User: A phenylalanine in a loop between a strand and a helix is the most distinctive residue at this site on a bacterial plasmid stabilization protein.

The target sequence is: MGAYEVGFGSAAVEKNFAKELSRLDRCALLRIKEAIASLGDEPRPKGKKMKALRPPIRVFAFLAQYRIRVGDYRILYDVDDEHRRVVLLALRRRSEKTYR

The starting nanobody is: QVQLQESGGGLVQAGGSLRLSCTTSGFSFILNALSWFRQAPGEEREFVGAIIVASGRTDYADSVKGRFTISRDNAKNTFYLQMNSLKTEDTAVYYCAARTRFFFKPNDESAYAYWGQGTQVTVSS

Predicted structure:
């Protein structure tokens, strides 16, 4: 609906993102897919699940300016308003750094 | 890891209609665009039309404008090519193709990383 296009900026990002998608159980996968679709409609959702990253997180040659939480995961992404794009960058588990 | 499968091809009389389906699997909900291409024997593959998944905007080759329509179902795993007012010159193998990345023109087949196996459409006079 005049929404933002959603996609990847490079093959390397896509490969790593797809790898993480393949490791999700069915319930988590559905929630992630719904979240991604919603970003196309509203790339900067209001609420506690969304955060502008300060500083941005580097993912390959890109900088993730935003993240949204989805259960035990977060989606790192950027928004290119000039071209109306949501650039998906990473899918990461929130709790893994607590186990060193 | 997008997988595409075309179906719905066959023999049809000129002036008739046919609907092709392209079923997507894998990470299809993150597709950027889906397109249809066709190739007649001895000819280069040509662009038929495209749909931008997020917006639903479509674009068509001049030769099919007004006769062909691309759509998707509400479950978002199947795309259709509705072909009306078919002509013998529409005879070809039809392919669906998809991209997940930006930076490509809709009608540039090199932009599409994922392709189906093709389905034959034959229009008889």
């Amino acid at each position: 609906m005049g929404a933002y296009e959603v996609g990847f900026g490079s093959a390397a990002v896509e490969k790593n993102f797809a790898k993480e998608l393949s490791r999700l159980d069915r319930c988590a996968l559905l929630r992630i897919k719904e979240a991604i679709a919603s970003l196309g409609d509203e790339p900067r959702p209001k609420g506690k699940k969304m955060k502008a990253l300060r500083p941005p997180i580097r993912v390959f040659a890109f900088l993730a300016q935003y993240r949204i939480r989805v259960g035990d995961y977060r989606i790192l992404y950027d928004v290119d308003d000039e071209h109306r794009r949501v650039v998906l960058l990473a899918l990461r588990r929130r709790s893994e750094k607590t186990y060193r | 890891q997008v997988q595409l499968q075309e179906s719905g091809g066959g023999l049809v009389q000129a002036g008739g209609s046919l609907r092709l389906s392209c079923t997507t699997s894998g990470f299809s909900f993150i597709l950027n665009a889906l397109s249809w291409f066709r190739q007649a024997p001895g000819e280069e593959r040509e662009f038929v039309g495209a749909i931008i998944v997020a917006s639903g905007r479509t674009d068509y080759a001049d030769s099919v404008k007004g006769r062909f329509t691309i759509s998707r179902d509400n479950a978002k795993n199947t795309f259709y090519l509705q072909m009306n007012s078919l002509k013998t010159e529409d005879t070809a193998v039809y392919y669906c193709a998809a991209r997940t990345r930006f930076f490509f023109k809709p009608n540039d087949e090199s932009a599409y990383a994922y392709w189906g196996q093709g389905t034959q459409v034959t229009v008889s006079s």

How should I read the changes to this binder?

Model: Every structure and effect on binding here is a computed, presumably reasonable guess, and none is measured. Residues are numbered sequentially along each chain, without an antibody scheme. The starting design has no reliable predicted placement on the target.

User: Is I30→L, in the binder's CDR1, likely to harm binding?

Model: No, it is predicted to help greatly. The binder now settles into place, with its L30 against target F8 and L21. Leucine and isoleucine are equally large but branch at different carbons, so the gain probably reflects a better fit to this hydrophobic patch. The substitution is carried forward.

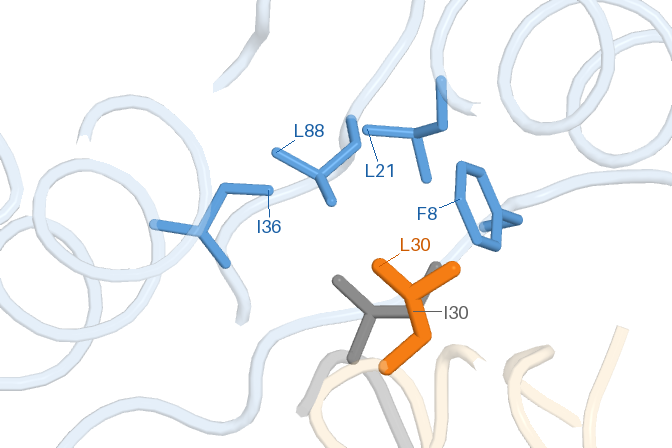
I30→L with target F8, L21, I36 and L88, showing the old side chain in gray, the new one in orange and target residues in blue. Throughout, dashed lines are the polar contacts of just the one model drawn; a bond that most other predictions lack is treated as absent in the text.

User: Is a design adding I52→R in CDR2 and P106→L in CDR3 a stronger binder than the best design so far?

Model: Yes, it is predicted to be much stronger. Binder I52 only grazes target E5, whereas R52 forms a salt bridge with it. Binder position 106 makes no lasting contact either way, and binder Y114 comes to rest on target E14. The new charge pair is a plausible cause, though the two substitutions are not tested separately. Both are kept.

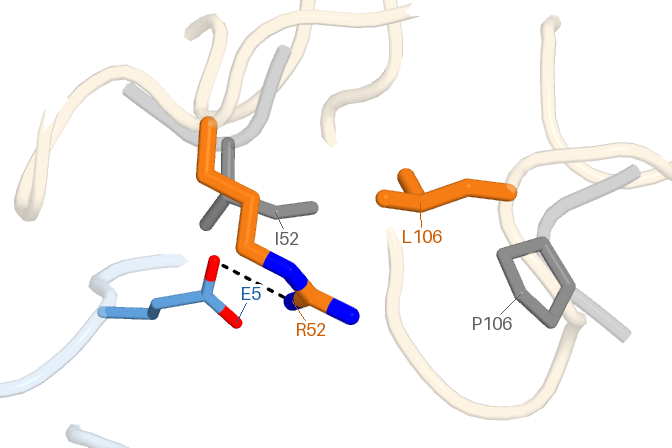
I52→R and P106→L, with target E5.

User: How do T100→I and R101→N, both in CDR3, alter the interaction?

Model: The predicted interaction is greatly diminished, and the binder can no longer be placed reliably. Before the change, binder T100 hydrogen-bonds to target E14 and, backbone to backbone, to target F8. Binder R101 lies along target F8, S10 and A11 and forms a salt bridge with E14. Losing the hydroxyl, the long cationic side chain or both may be responsible. Neither substitution is kept.

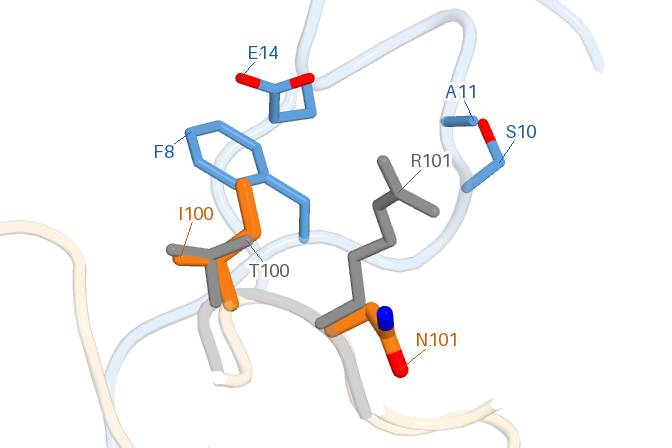
T100→I and R101→N, with target F8, S10, A11 and E14.

User: Say we put F102→G into CDR3. Gain, loss or no real change in binding?

Model: A large predicted loss. Binder F102 covers target strand residues E5, V6, G7, R85 and V87, and its backbone bonds to that of target F8. With glycine, no dependable binding arrangement emerges, probably because the packing surface disappears and the loop becomes more flexible. Phenylalanine stays.

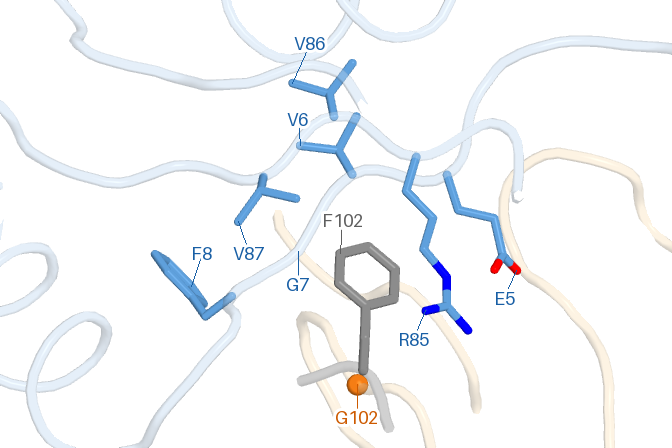
F102→G laid onto the earlier design's pose, with target E5 to F8 and R85 to V87.

User: Is Y114→N, at the end of CDR3, likely to harm binding?

Model: Yes, it is predicted to be harmful. Binder Y114 both rests against target E14 and hydrogen-bonds to it, while N114 hardly reaches it. Asparagine can donate hydrogen bonds too, but it seems too short to do so here. Tyrosine stays.

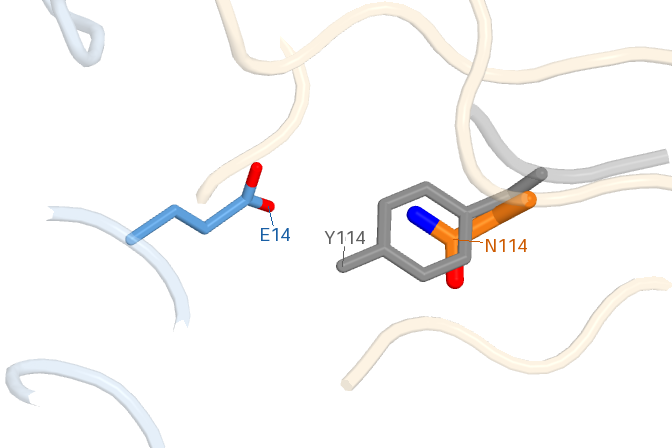
Y114→N, with target E14.

User: Does a design with L30→W in CDR1 and F103→S in CDR3 bind more strongly than the best design so far?

Model: No, its predicted binding is much weaker. Binder W30 still meets target F8 and L21, and binder position 103 trades packing on target G9 for a backbone hydrogen bond to target R85. However, binder F27 leaves target S22, and binder F29 leaves target L21 and L29. The bulky indole may displace its neighbours, although the serine could share the blame. Both are dropped.

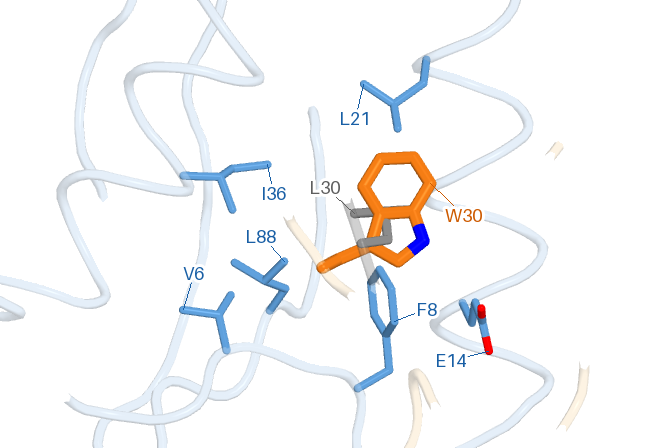
L30→W, with target V6, F8, E14, L21, I36 and L88.

User: How does F102→L alter the interaction?

Model: It leaves the predicted strength about the same. Binder L102 covers much the same strand surface as phenylalanine and keeps the backbone bond to target F8. Set beside glycine, this suggests that hydrophobic bulk matters more than aromaticity. Binder R101 also loses its salt bridge to target E14 while gaining contact with target G9, so that bridge appears replaceable. The best design so far keeps F102.

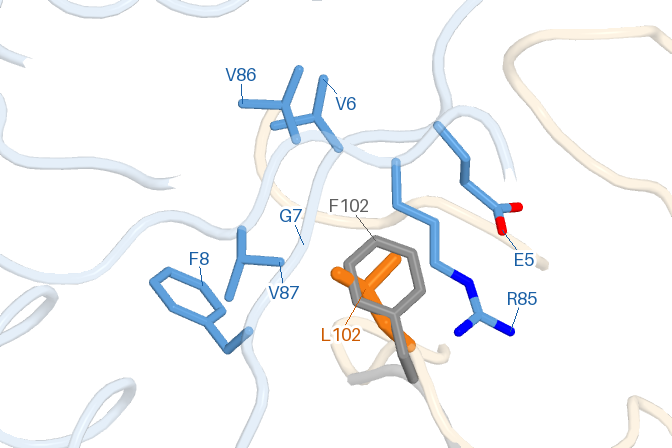
F102→L, with target E5 to F8 and R85 to V87.

User: Say we introduce F29→W in CDR1 and R101→M in CDR3. Gain, loss or no real change?

Model: A large loss in predicted binding. Binder W29 touches the same helical residues as F29, namely target L21, L29, K33 and I36, but binder L30 slips off target L21. Binder M101 still lies along target F8, S10 and A11, without the salt bridge to E14. Crowding in CDR1 and the missing charge could each contribute, and neither substitution is kept.

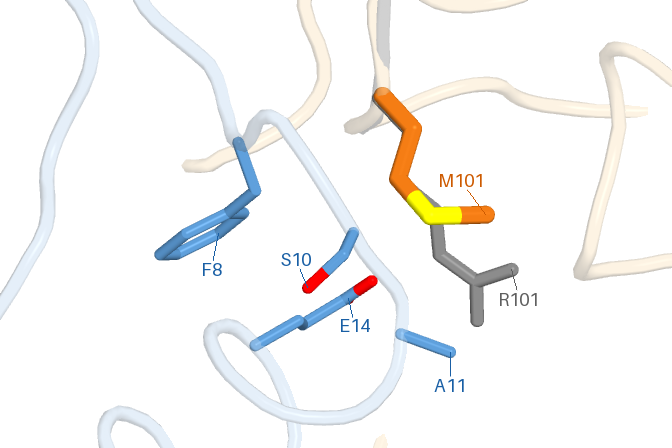
R101→M, with target F8, S10, A11 and E14.

User: Are L31→I in CDR1 and F104→G in CDR3 likely to harm binding?

Model: No, they are predicted to help. Neither position touches the target consistently, before or after. Elsewhere, binder R101 gains packing against target E14, binder F103 leaves target G9, and binder R99 comes near the similarly charged target R85. These mixed shifts do not clearly explain the gain, which may come from loop shape. Both substitutions are carried forward.

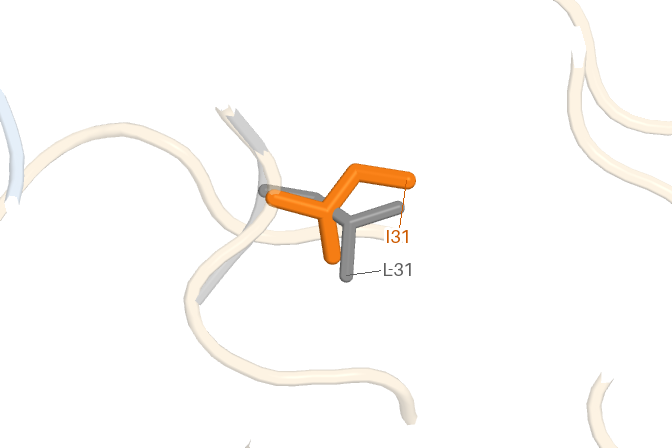
L31→I, with no target residue close enough to be drawn.

User: Is a design with T100→N and R101→H a stronger binder than the best design so far?

Model: No, it is predicted to be far weaker. Binder N100 preserves threonine's hydrogen bonds to target F8 and E14. Binder H101, though, merely brushes target F8, giving up arginine's broad packing and salt bridge, and binder F102 loses its backbone bond to target F8. The shorter, mostly neutral histidine is a plausible cause, but it is not tested alone. Both are dropped.

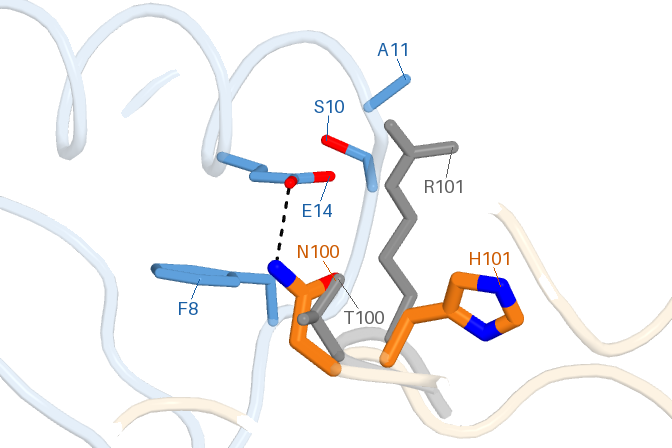
T100→N and R101→H, with target F8, S10, A11 and E14.

User: What do L30→Q in CDR1 and A54→G in CDR2 do to the interaction?

Model: They sharply diminish it in the prediction. Binder Q30 holds on to target F8 but loses L21, and a polar amide probably suits that oily patch poorly. Binder A54 rests on target E5, whereas G54 only skims target M1 and G2. Each substitution gives up some packing, and neither is kept.

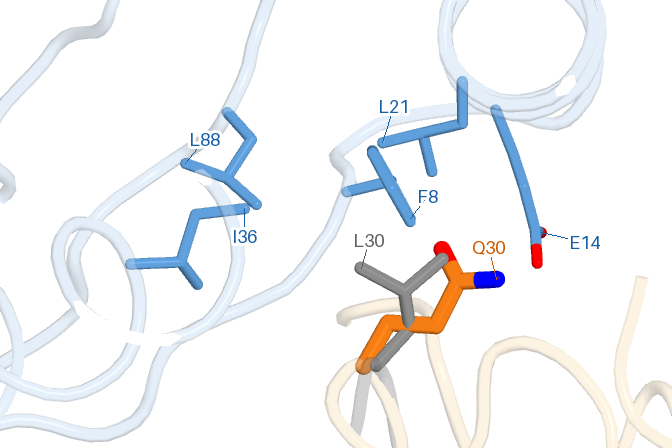
L30→Q, with target F8, E14, L21, I36 and L88.

User: Suppose we make F29→D and T100→S. Gain, loss or no real change?

Model: A large predicted loss. Where binder F29 nestles among target L21, L29, K33 and I36, D29 makes only glancing contact with target K33, I36 and A37. Binder S100 retains threonine's hydrogen bonds. The cost of putting a small charged group on a largely hydrophobic surface may explain the result, though a serine effect cannot be excluded. Both are dropped.

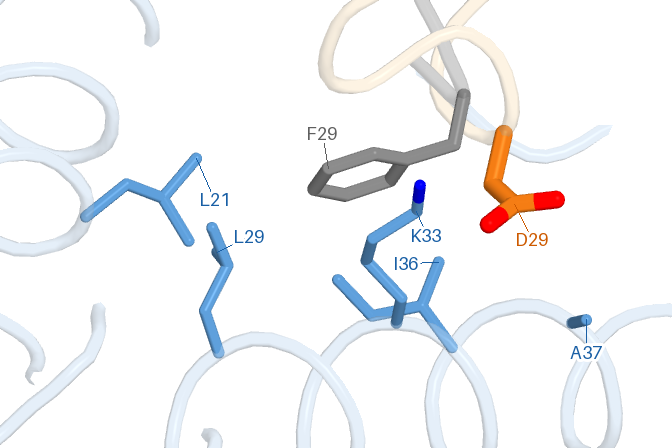
F29→D, with target L21, L29, K33, I36 and A37.

User: Are F29→R and Y114→H likely to harm binding?

Model: Yes, the predicted harm is large. Binder R29 leaves the phenylalanine's site to touch target A37 and bond to the backbone of target Y4. Binder H114 keeps a hydrogen bond to target E14 but not the packing. The whole binder shifts, and its R52 salt bridge to target E5 and its N32 bond to target V6 break. The new contacts apparently fail to compensate, and neither substitution is kept.

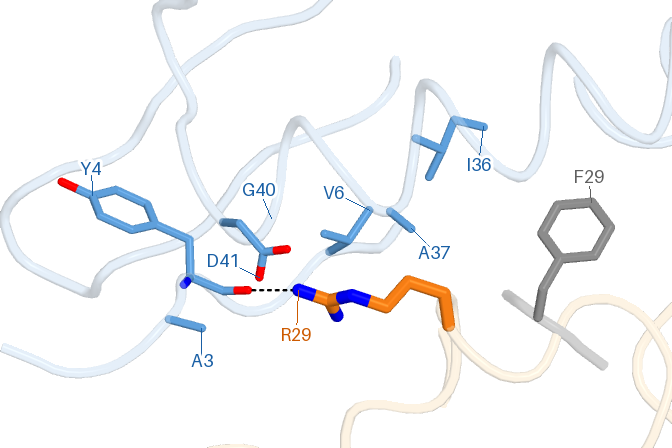
F29→R, with target residues including Y4, V6, I36 and A37.

User: Does a design with N32→Y in CDR1 and T100→Y in CDR3 bind more strongly than the best design so far?

Model: No, it is expected to bind much more weakly. Binder position 32 exchanges a hydrogen bond to the target V6 backbone for packing on target E5. Binder Y100 keeps its backbone bond to target F8 but leans on E14 without bonding to it. Binder R52 and R99 both lose their salt bridges to target E5. The rings may be too large for this polar network, and both are dropped.

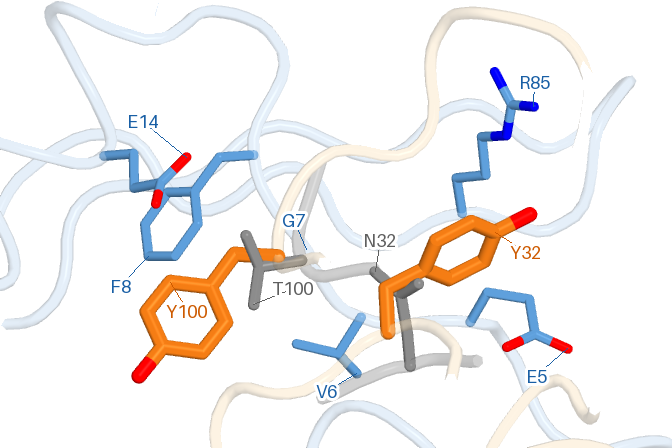
T100→Y and N32→Y, with target E5 to F8, E14 and R85.

User: How do L30→F and F102→W alter the interaction?

Model: The modelled interaction is greatly diminished, and the contacts do not explain why. Binder F30 still meets target F8 and L21, while binder W102 keeps phenylalanine's contacts and adds a hydrogen bond to the target V86 backbone. Strain from the larger side chains is one possibility. Neither is kept.

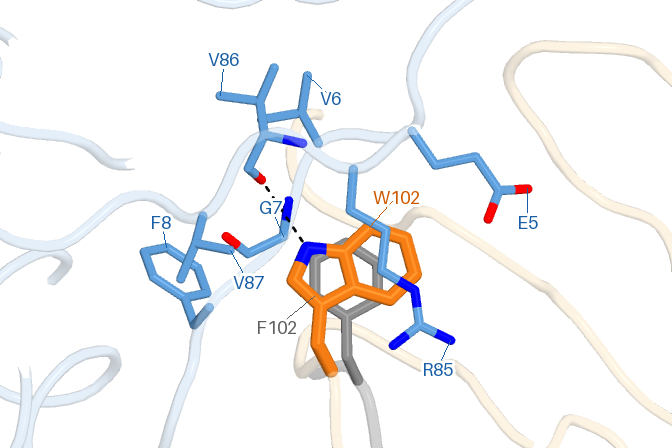
F102→W, with target E5 to F8 and R85 to V87.

User: Say we build F27→L and L30→G into CDR1. Gain, loss or no real change?

Model: A large loss is predicted. Binder F27 spans target A18, L21, S22 and L29, whereas L27 moves along to target L29, L30 and K33. Binder G30 has no side chain to press against target F8 and L21, and only grazes target V6 to F8. Binder N32 also loses its bond to target V6. CDR1 seems to rearrange when its hydrophobic bulk shrinks, and both substitutions are dropped.

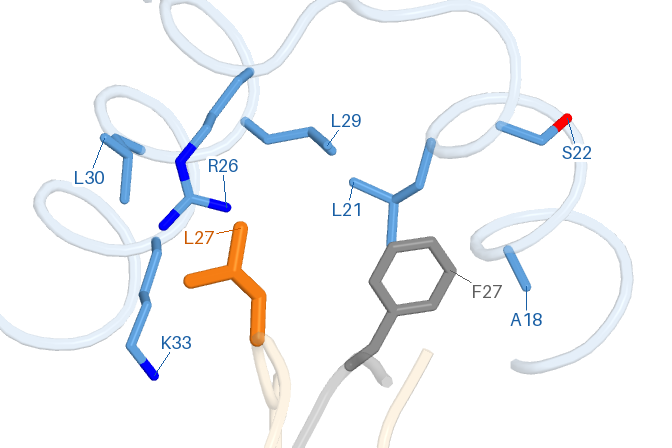
F27→L, with target residues including A18, L21, S22, L29, L30 and K33.

User: Are A54→N and T100→A likely to harm binding?

Model: Yes, they are predicted to be very harmful. Binder position 54 swaps packing on target E5 for a hydrogen bond to the target Y4 backbone. Binder A100 keeps the backbone bond to target F8 but has no hydroxyl for target E14. The lost contacts may outweigh the new ones, though each substitution's share is unknown. Neither is kept.

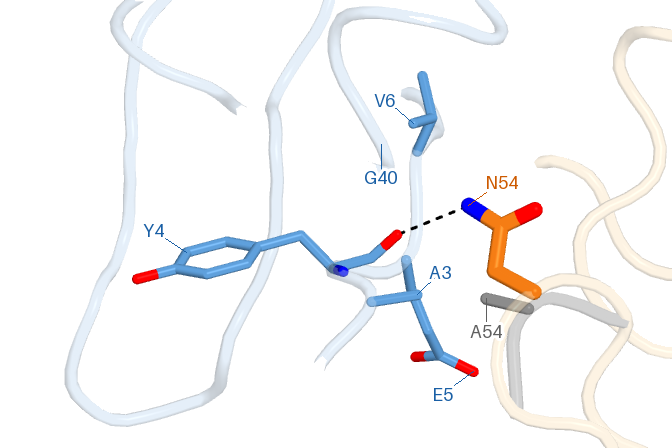
A54→N, with target A3, Y4, E5, V6 and G40.

User: Is a design with R101→Y and F102→W a stronger binder than the best design so far?

Model: No, it is computed to be far weaker. Binder Y101 lies along target F8, S10 and A11 but loses arginine's packing and salt bridge with E14. Binder W102 adds hydrogen bonds to the backbone of target G7 and V86, while binder F29 leaves target I36 and binder A54 leaves target E5. Lost charge or added bulk could be responsible. Both are dropped.

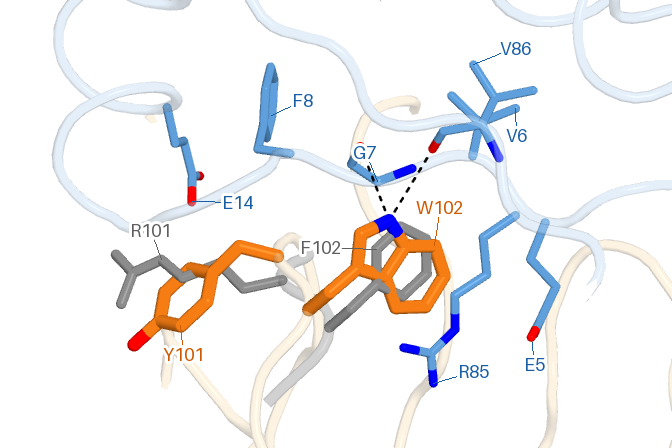
F102→W and R101→Y, with target E5 to F8, E14, R85 and V86.

User: What do F29→E in CDR1 and R99→Q in CDR3 do to the interaction?

Model: They greatly diminish the predicted interaction, leaving no trustworthy placement. Glutamate puts a charge where binder F29 meets the target's hydrophobic helical surface. Glutamine cannot form the salt bridge that binder R99 makes with target E5, although it removes a positive charge near target R85. Either substitution could contribute, and neither is kept.

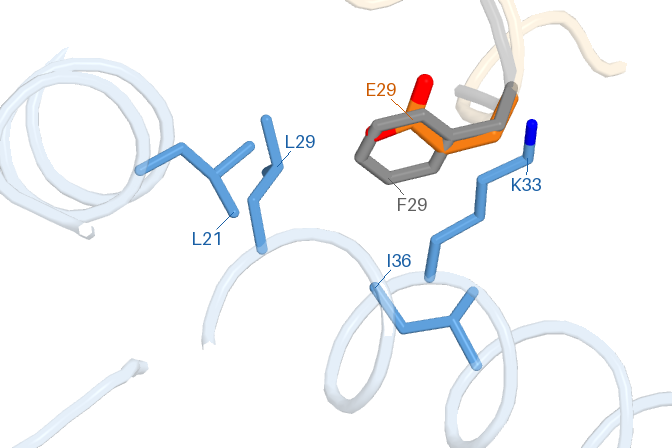
F29→E laid onto the earlier design's pose, with target L21, L29, K33 and I36.

User: Which design is best overall?

Model: The one combining I30→L, L31→I, I52→R, F104→G and P106→L. It is predicted to bind far better than the starting design, and its interface is modelled with confidence.

Its sequence is: QVQLQESGGGLVQAGGSLRLSCTTSGFSFLINALSWFRQAPGEEREFVGAIRVASGRTDYADSVKGRFTISRDNAKNTFYLQMNSLKTEDTAVYYCAARTRFFGKLNDESAYAYWGQGTQVTVSS

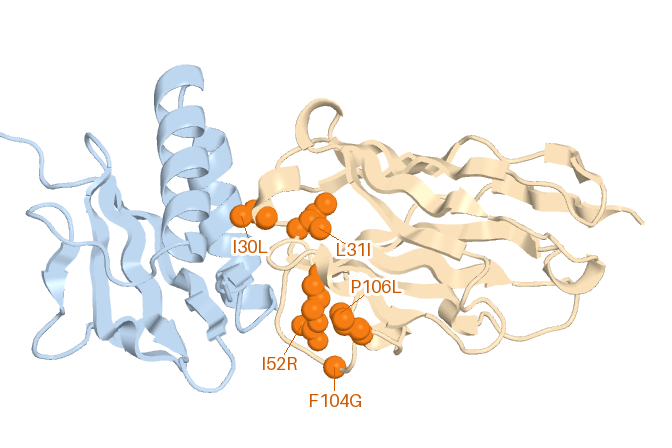
The whole final complex, with the target in pale blue, the binder in pale orange and side chains that differ from the start as orange spheres.

User: What does this target want from a binder?

Model: The predictions favor a hydrophobic CDR1 of the right shape, with binder F27 and F29 on the helical surface around target L21 and L29, and binder L30 bridging target F8 and L21. In CDR3, they favor backbone bonds from binder positions 100 and 102 to target F8, with phenylalanine or leucine at 102 covering the target's strands.

They also favor polar partners for the site's glutamates. Target E5 pairs with binder R52 and R99, with the small A54 alongside. Target E14 takes the hydroxyl of binder T100, the long cationic side chain of R101 and the reach of Y114. Binder N32 adds a bond to the target V6 backbone.

The clearest things to avoid in the binder are isoleucine at 30, glycine at 102 and asparagine at 114, each compared singly. Paired substitutions argue, less directly, against charge at 29, polar or tiny residues at 30, larger rings at 29, 30, 32 or 102, and replacing T100 or R101. The predictions favor preserving this close fit over adding bulk or hydrogen bonds at its expense.